# Substitutions in a minibinder against a DUF4279 domain-containing protein

The target was a DUF4279 domain-containing protein from Bacteroidota.

Target sequence: MKKNKIILSFSLLDFNDITPEEITQLLNVNPTKICVKGQRRNPKNPESPLIKQNGWMIDSPLGQYASFEDQMNSLLDIIESKIDIFRALCKMYYCEFSCAIFMYLGNEESTPWVHLDSRYNELIKELNIEFDLDLYVFPNEEVSNSNL

Starting binder: MDFDENYKLLSEEIVFYPSPVDPNRQIPIKVKVLQLPPVPGGLRLAIFLSIRNPSDEERKKIPFKYIVKDENGKKLAEIIIDGGNNIISFVFYQ

Co-folded model of the target and the binder:
Amino acid sequence: MKKNKIILSFSLLDFNDITPEEITQLLNVNPTKICVKGQRRNPKNPESPLIKQNGWMIDSPLGQYASFEDQMNSLLDIIESKIDIFRALCKMYYCEFSCAIFMYLGNEESTPWVHLDSRYNELIKELNIEFDLDLYVFPNEEVSNSNL
Amino acid sequence: MDFDENYKLLSEEIVFYPSPVDPNRQIPIKVKVLQLPPVPGGLRLAIFLSIRNPSDEERKKIPFKYIVKDENGKKLAEIIIDGGNNIISFVFYQ
């Protein structure tokens, strides 16, 4: 049986006047992933799409099987530790929490749900951060599509 | 996520729920739902939600439950926003 997964991250996107490396230096926080505008999405495939915008991302350090609430609290701890810098960056650039959920119907796990609690809501009142949820729903089958 | 499979757009619209920290503010949620080609074992969906600050016009559009239907009108899922408890939850039908 496949287990449900939650990948929660914070992203700064669509900046042009600063590099992802400069964001890292400003925050003294290492990103999990960066995107550089104009590079190939898959560097091993010269026909893959070009990256359309710069990005600086941190994933929750707790991993994909930790609860939504624990993953969010881990990200909020990071943001609040550098709140003045994050506030300035979120005022200048597009920023979002991105939550990807992979669920497998019938896998004996409860349906994941998202609780945006008062800590989260108080933070976004001060910072202009959007919330994106990508929910992927699959059947829980032992035999997967062989052409993947 | 990789969307290079042939998918079908079922819906794309904006829904609103009350701000949990400001009861006079409505928060828009953009909803986009794709149905991926089925495999043995049933339903495949991708559901995309974005929450952002509403415009005044957007505040006037208030559903608290969003129903996902296929092209024939069959109910596939419900997206439930409980603004009172600040919870987004989902129900799926086979």
């Amino acid at each position: 049986m496949k287990k449900n997964k939650i990948i929660l991250s914070f992203s700064l996107l669509d900046f042009n006047d600063i590099t992802p490396e400069e964001i890292t230096q400003l925050l003294n926080v290492n990103p999990t992933k960066i995107c550089v505008k104009g590079q190939r999405r898959n560097p091993k495939n010269p026909e893959s799409p070009l990256i359309k915008q710069n990005g600086w991302m941190i994933d929750s350090p707790l991993g994909q099987y930790a609860s939504f609430e624990d993953q969010m609290n881990s990200l909020l701890d990071i943001i609040e530790s550098k709140i003045d810098i994050f506030r300035a960056l979120c005022k200048m650039y597009y920023c979002e929490f991105s939550c990807a959920i992979f669920m497998y119907l019938g896998n004996e796990e409860s349906t994941p749900w998202v609780h945006l609690d008062s800590r989260y809501n108080e933070l976004i009142k001060e910072l202009n951060i959007e919330f994106d949820l990508d929910l992927y729903v699959f059947p829980n089958e032992e035999v997967s599509n062989s052409n993947l | 996520m990789d969307f290079d499979e042939n998918y079908k757009l079922l819906s794309e619209e904006i829904v609103f729920y009350p701000s949990p920290v400001d009861p006079n503010r409505q928060i828009p949620i953009k909803v986009k739902v794709l149905q991926l080609p089925p495999v043995p074992g049933g339903l495949r969906l991708a559901i995309f939600l974005s929450i952002r600050n509403p415009s005044d016009e957007e505040r006037k559009k208030i559903p608290f439950k969003y129903i996902v239907k296929d092209e024939n009108g069959k109910k596939l899922a419900e997206i439930i926003i409980d603004g009172g408890n600040n919870i987004i939850s989902f129900v799926f039908y086979q």

All structures and outcomes here were computed, so each verdict reflects a predicted interface and not a measured affinity.

## The binder's sixth strand and loops

The first mutant, with glutamine in place of the binder's Asn86, was a better predicted binder than the start and became the reference. Both residues made the same backbone hydrogen bond with the target's Leu116, so that contact did not explain the gain. Elsewhere, the binder's Asn53 acquired a hydrogen bond to the target's Asn128.

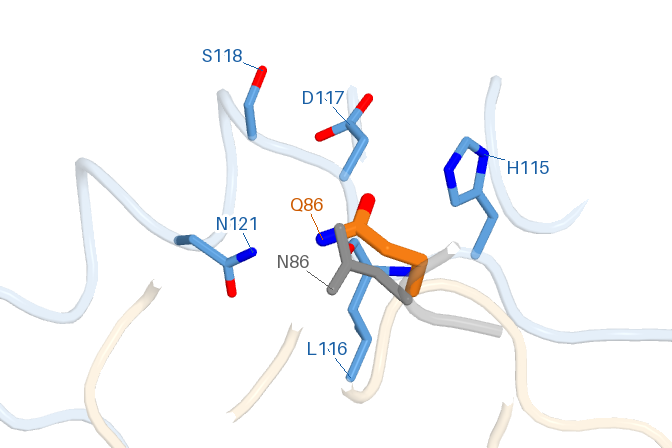
Glutamine (new, orange) in place of Asn86 (old, gray), with target residues in blue, including His115, Leu116 and Ser118. Here and below, any dashes link polar atoms that lie close in one sampled model; some don't hold up in repeat predictions, and the text doesn't count them.

Tyrosine in place of Leu43, leucine in place of Arg52 and tyrosine in place of Phe92 were together predicted to weaken binding greatly. No reliable complex emerged. Leu43 had only grazed the target, but Arg52 had formed a salt bridge with its Glu130, and Phe92 had rested against its Met103, Leu105, Leu135 and Val137. Losing the charge or bringing a hydroxyl to that nonpolar patch could each have been costly.

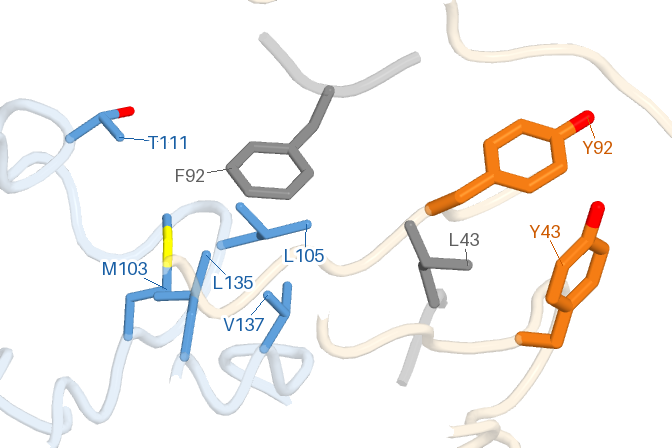
Tyrosines in place of Phe92 and Leu43, overlaid on the earlier pose, with the target's Met103, Leu105, Leu135 and Val137.

## The third strand and its surroundings

A mutant with lysine in place of Tyr17, alanine in place of Gln35 and lysine in place of Phe48 was predicted to bind more weakly. Only position 48 touched the target consistently. Its phenylalanine had lain against the target's Asp134 and Tyr136, whereas lysine formed a salt bridge with Asp134 and lost Tyr136. The charge pair may have been a poor exchange for aromatic packing.

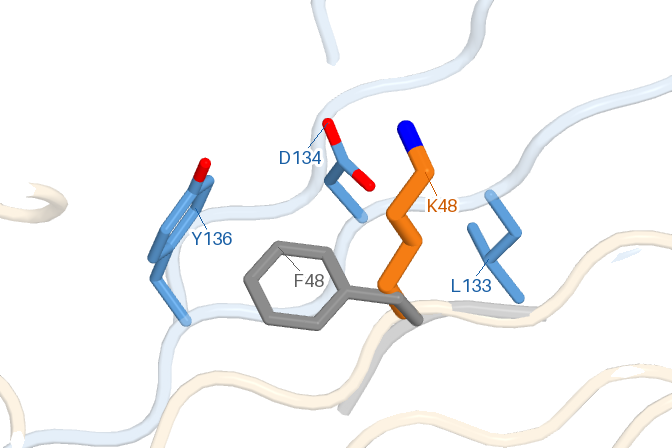
Lysine in place of Phe48, with the target's Leu133, Asp134 and Tyr136.

Combining phenylalanine in place of Met1, valine in place of Leu45 and proline in place of Phe48 gave a far poorer predicted binder. It had no dependable pose. Met1 had touched the target's Phe102, Tyr136 and Phe138, and Leu45 had paired with its Val137. Proline lacks a backbone NH and fits strands badly, making it a plausible but unproven cause.

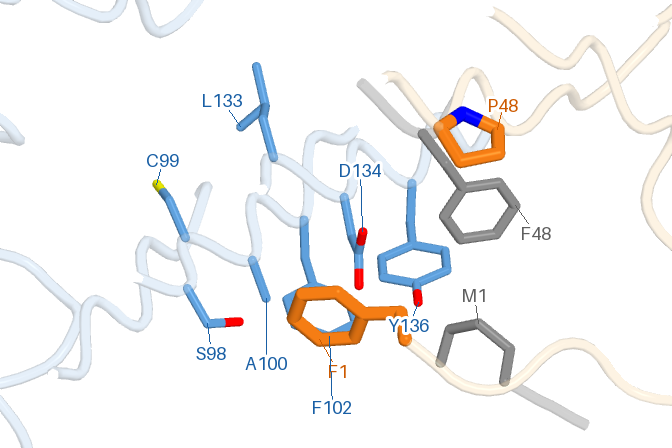
Phenylalanine in place of Met1 and proline in place of Phe48, overlaid on the earlier pose, with the target's Phe102, Asp134 and Tyr136.

Lysine in place of Ser50 was predicted to weaken binding. Serine had hydrogen-bonded to the target's Asp132, while lysine formed salt bridges with the target's Asp132 and Glu96 and a hydrogen bond to its Tyr94. These contacts looked favorable and did not account for the result.

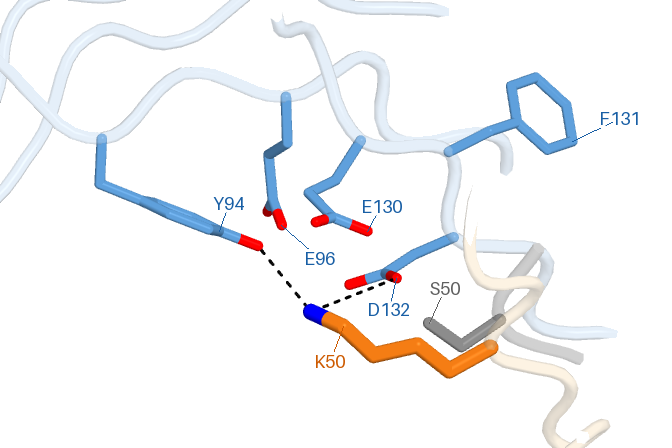
Lysine in place of Ser50, with the target's Tyr94, Glu96 and Asp132.

## The paired strands and the helix

With alanine in place of Ile88, the binder was predicted to bind much more weakly. Its placement on the target became uncertain. Isoleucine, in the sixth strand, had paired through its backbone with the target's Val114 and nestled against Val114 and Leu133. A methyl group was probably too small to fill that space.

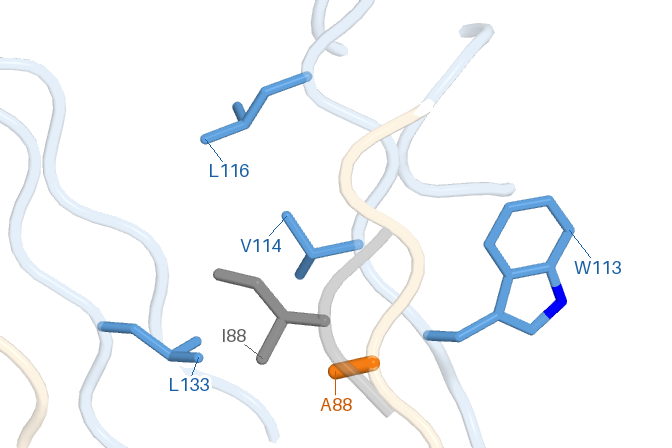
Alanine in place of Ile88, overlaid on the earlier pose, with the target's Val114, Leu116 and Leu133.

Glutamate in place of Ile51 produced a far poorer predicted binder. The complex could not be modelled with confidence. Ile51, in the third strand, had made a backbone hydrogen bond with the target's Phe131. Glutamate could in principle do the same, so its charge or weaker preference for strands may have been responsible.

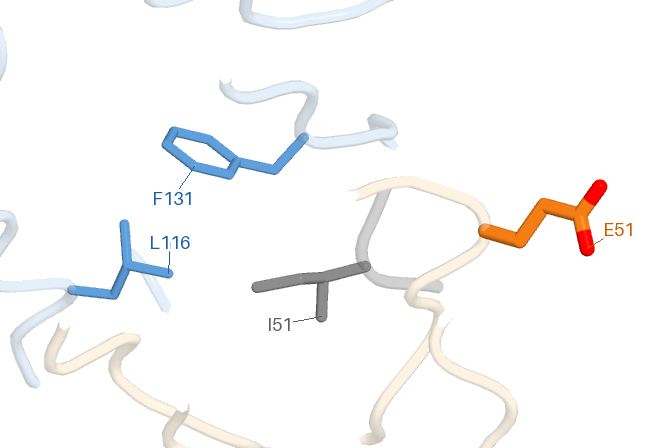
Glutamate in place of Ile51, overlaid on the earlier pose, with the target's Leu116 and Phe131.

Isoleucine in place of Val15, phenylalanine in place of Arg59 and leucine in place of Phe64 were jointly predicted to strengthen binding, and this mutant, still carrying Gln86, became the reference. Positions 15 and 64 made no persistent target contact. In the binder's helix, Arg59 had hydrogen-bonded to the target's Asn121 and touched its Ile124, whereas phenylalanine packed against the target's Leu116 and Asn121. The binder's Asp56 exchanged a salt bridge with the target's Lys125 for hydrogen bonds to Ser118 and Asn121. The ring may have seated the helix better, but no substitution was tested alone.

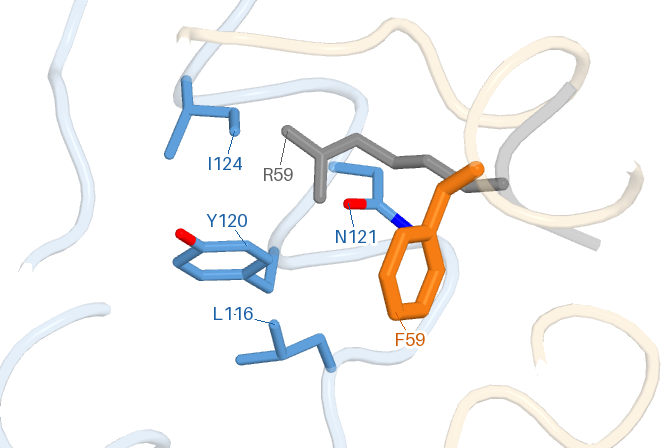
Phenylalanine in place of Arg59, with the target's Leu116, Tyr120, Asn121 and Ile124.

The mutant with tyrosine in place of Phe3, glutamine in place of Ile47 and tyrosine in place of Phe92 was predicted to bind far more weakly. No convincing pose was found. Phe3 had lacked a stable target contact, but Ile47 had paired with and leaned on the target's Leu135, which Phe92 also touched. Polar groups probably suited this hydrophobic surface poorly.

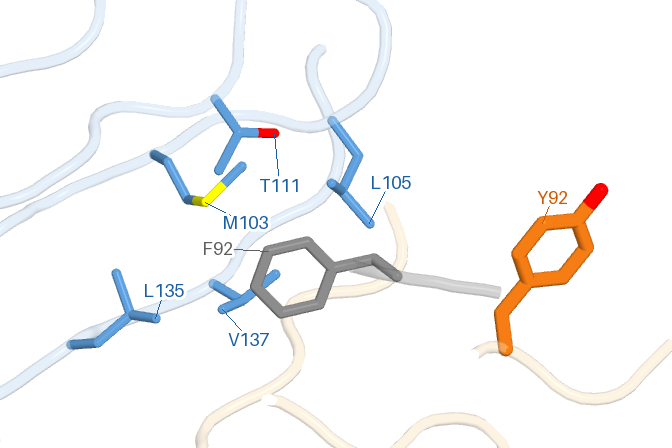
Tyrosine in place of Phe92, overlaid on the earlier pose, with the target's Met103, Leu105, Leu135 and Val137.

## Polar contacts of the helix, loops and strands

Asparagine in place of Ser50, glutamine in place of Asp56 and arginine in place of Lys60 made a poorer predicted binder. Asn50 kept the hydrogen bond to the target's Asp132, and position 60 had little contact before or after. Gln56 removed a like-charge approach to the target's Glu122 but lost the hydrogen bonds to its Ser118 and Asn121, which may have mattered more.

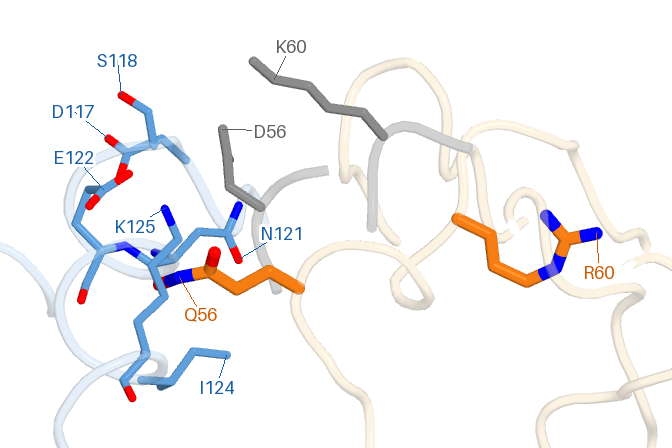
Glutamine in place of Asp56 and arginine in place of Lys60, with the target's Ser118, Asn121 and Glu122.

On its own, isoleucine in place of Arg52 was predicted to weaken binding sharply. The mutant had no trustworthy pose. Like the leucine tried earlier, isoleucine could not form this loop residue's salt bridge with the target's Glu130, suggesting that the charge pair helped hold the binder in position.

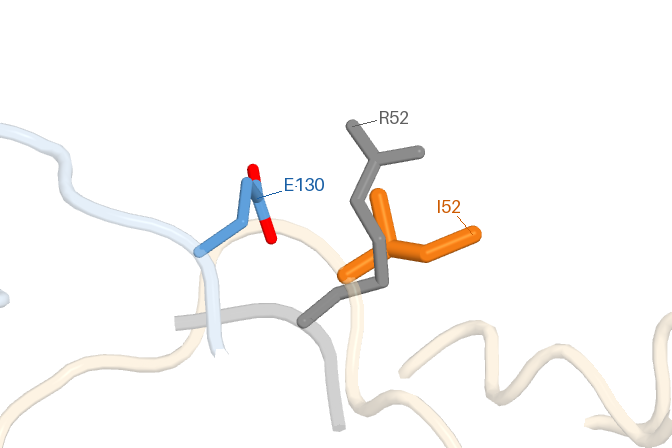
Isoleucine in place of Arg52, overlaid on the earlier pose, with the target's Glu130.

Lysine in place of Ala46, arginine in place of Phe59 and lysine in place of Gln86 yielded a much poorer predicted binder. Lys46 added a salt bridge with the target's Asp134 and a hydrogen bond to its Tyr136, but the neighboring binder residue Leu45 came unpaired from the target's Val137. Arg59 gave up the packing on the target's Leu116 and Asn121. Lys86 kept its backbone bond but lost the contacts that glutamine made in this reference with the target's Asp117 and Ser118. Any of these losses could have contributed.

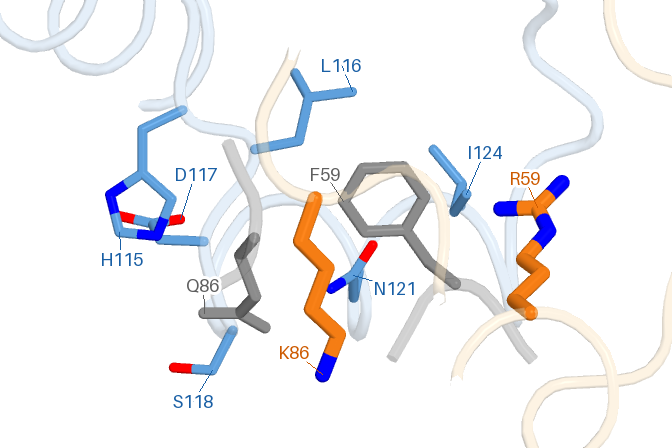
Lysine in place of Gln86 and arginine in place of Phe59, with the target's Leu116, Asp117, Ser118 and Asn121.

With histidine in place of Pro40, arginine in place of Phe48 and glutamine in place of Ser55, the binder was predicted to bind far more weakly. Positions 40 and 55 at most brushed the target. Arg48, like lysine before it, formed a salt bridge with the target's Asp134 and lost its Tyr136. The binder's Val39 and Asp56 also lost contact with the target's Pro139 and Ser118, respectively.

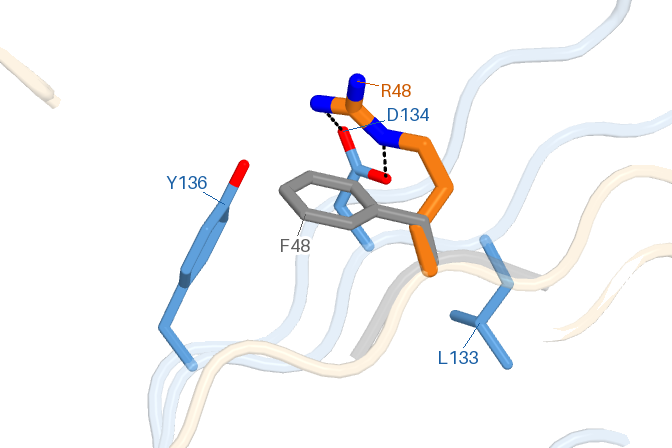
Arginine in place of Phe48, with the target's Leu133, Asp134 and Tyr136.

## The third strand opposite the target's Asp132 and Asp134

Lysine in place of Ser50, now tried on the reference containing Phe59, was predicted to bind more weakly. Where serine had hydrogen-bonded to the target's Asp132, lysine formed salt bridges with Glu130 and Asp132 and reached Tyr94. The binder's Gln86 lost its hydrogen bond to the target's Ser118. Once more, complementing the acidic surface here brought no benefit.

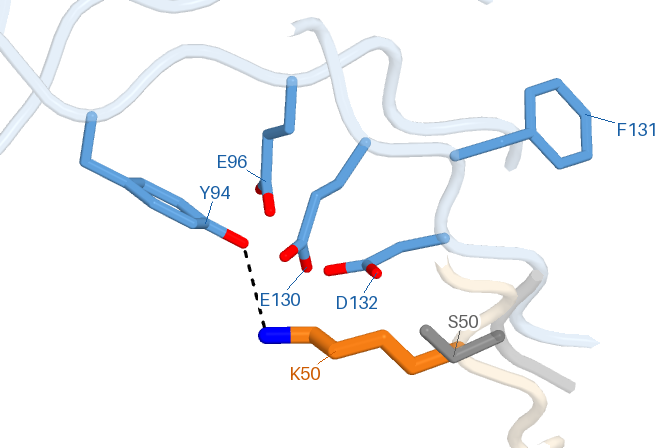
Lysine in place of Ser50, with the target's Tyr94, Glu130 and Asp132.

Asparagine in place of Ser50, this time alone, was a poorer predicted binder. Its hydrogen bond went to the target's Glu130 instead of Asp132, and the binder's Asp56 lost contact with the target's Ser118. Every replacement tried at position 50 was larger than serine, so a small side chain may simply have fitted best.

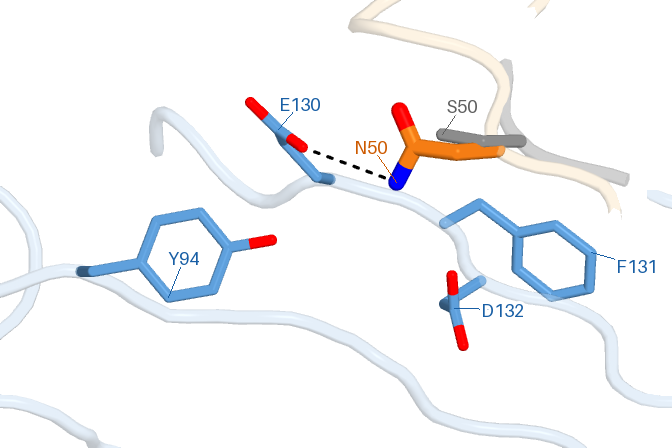
Asparagine in place of Ser50, with the target's Tyr94, Glu130 and Asp132.

Together, lysine in place of Met1, isoleucine in place of Leu45 and isoleucine in place of Phe48 were predicted to weaken binding severely. The binder shifted on the target. Lys1 formed salt bridges with the target's Asp132 and Asp134, where methionine in this reference had made no lasting contact. Ile45 kept its backbone bond to the target's Val137 but lost the packing there, and Ile48 no longer reached the target's Tyr136.

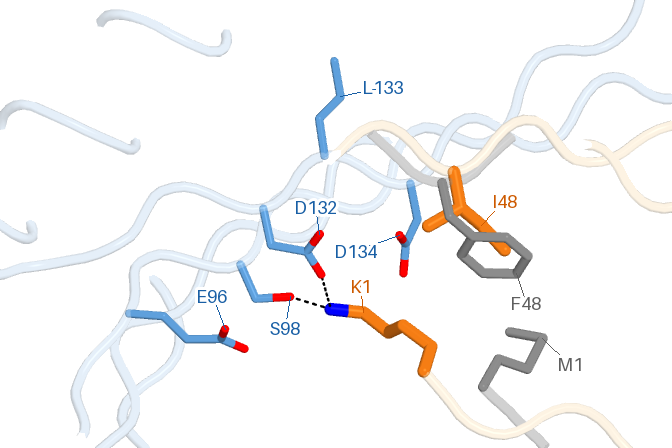
Lysine in place of Met1 and isoleucine in place of Phe48, with the old binder overlaid on the new pose and the target's Asp132 and Asp134 drawn.

A mutant with only methionine in place of Phe48 was predicted to bind much more weakly. Methionine held neither of the ring's contacts, with the target's Asp134 and Tyr136, and the pose moved. The binder's Arg52 and Asn53 lost their bonds to the target's Glu130 and Asn128. Hydrophobicity alone was apparently insufficient at position 48, where no replacement had preserved the packing on Tyr136.

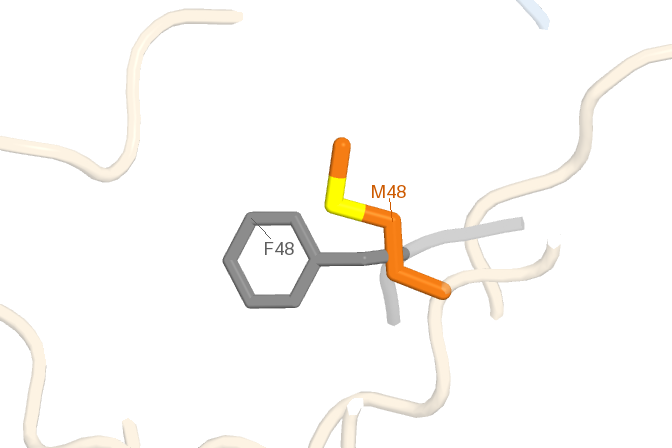
Methionine in place of Phe48, with the old binder overlaid on the new pose and no target residue close enough to be drawn.

## What the predictions favor

The best design carried Ile15, Phe59, Leu64 and Gln86. It was a far better predicted binder than the start, and its interface was modelled with confidence.

Final binder: MDFDENYKLLSEEIIFYPSPVDPNRQIPIKVKVLQLPPVPGGLRLAIFLSIRNPSDEEFKKIPLKYIVKDENGKKLAEIIIDGGNQIISFVFYQ

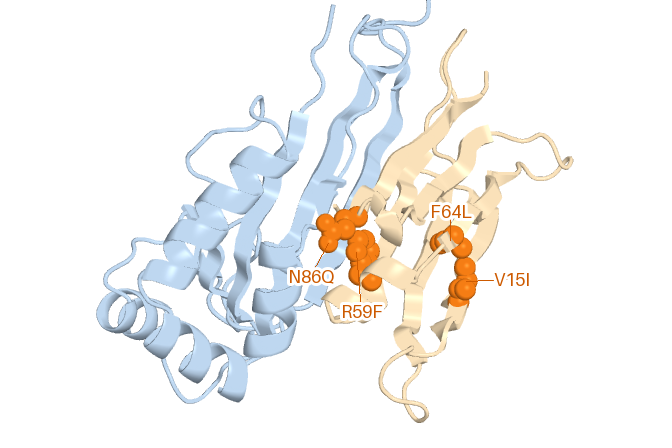
The final complex, with the target in pale blue, the binder in pale orange and side chains that differ from the start as orange spheres.

The predictions favored a binder that paired with two target strands, through binder residues 45, 47, 49 and 51 along the target's Phe131 to Val137, and through residues 86 and 88 along its Val114 to Leu116. Single substitutions supported an aromatic ring at binder position 48, a small hydrogen-bonding residue at 50, bulky nonpolar side chains at 51 and 88, a positive charge at 52 and glutamine over asparagine at 86. Combined substitutions suggested, less firmly, keeping binder positions 45, 47 and 92 hydrophobic, with phenylalanine at 59 and aspartate at 56 facing the target's Leu116, Ser118 and Asn121.

The changes to avoid were those that shrank the nonpolar anchors, made them polar or removed the salt bridge to the target's Glu130. Added positive charges facing the target's Asp132 and Asp134 were also disfavored: they formed salt bridges, yet every mutant carrying one was predicted to bind more weakly.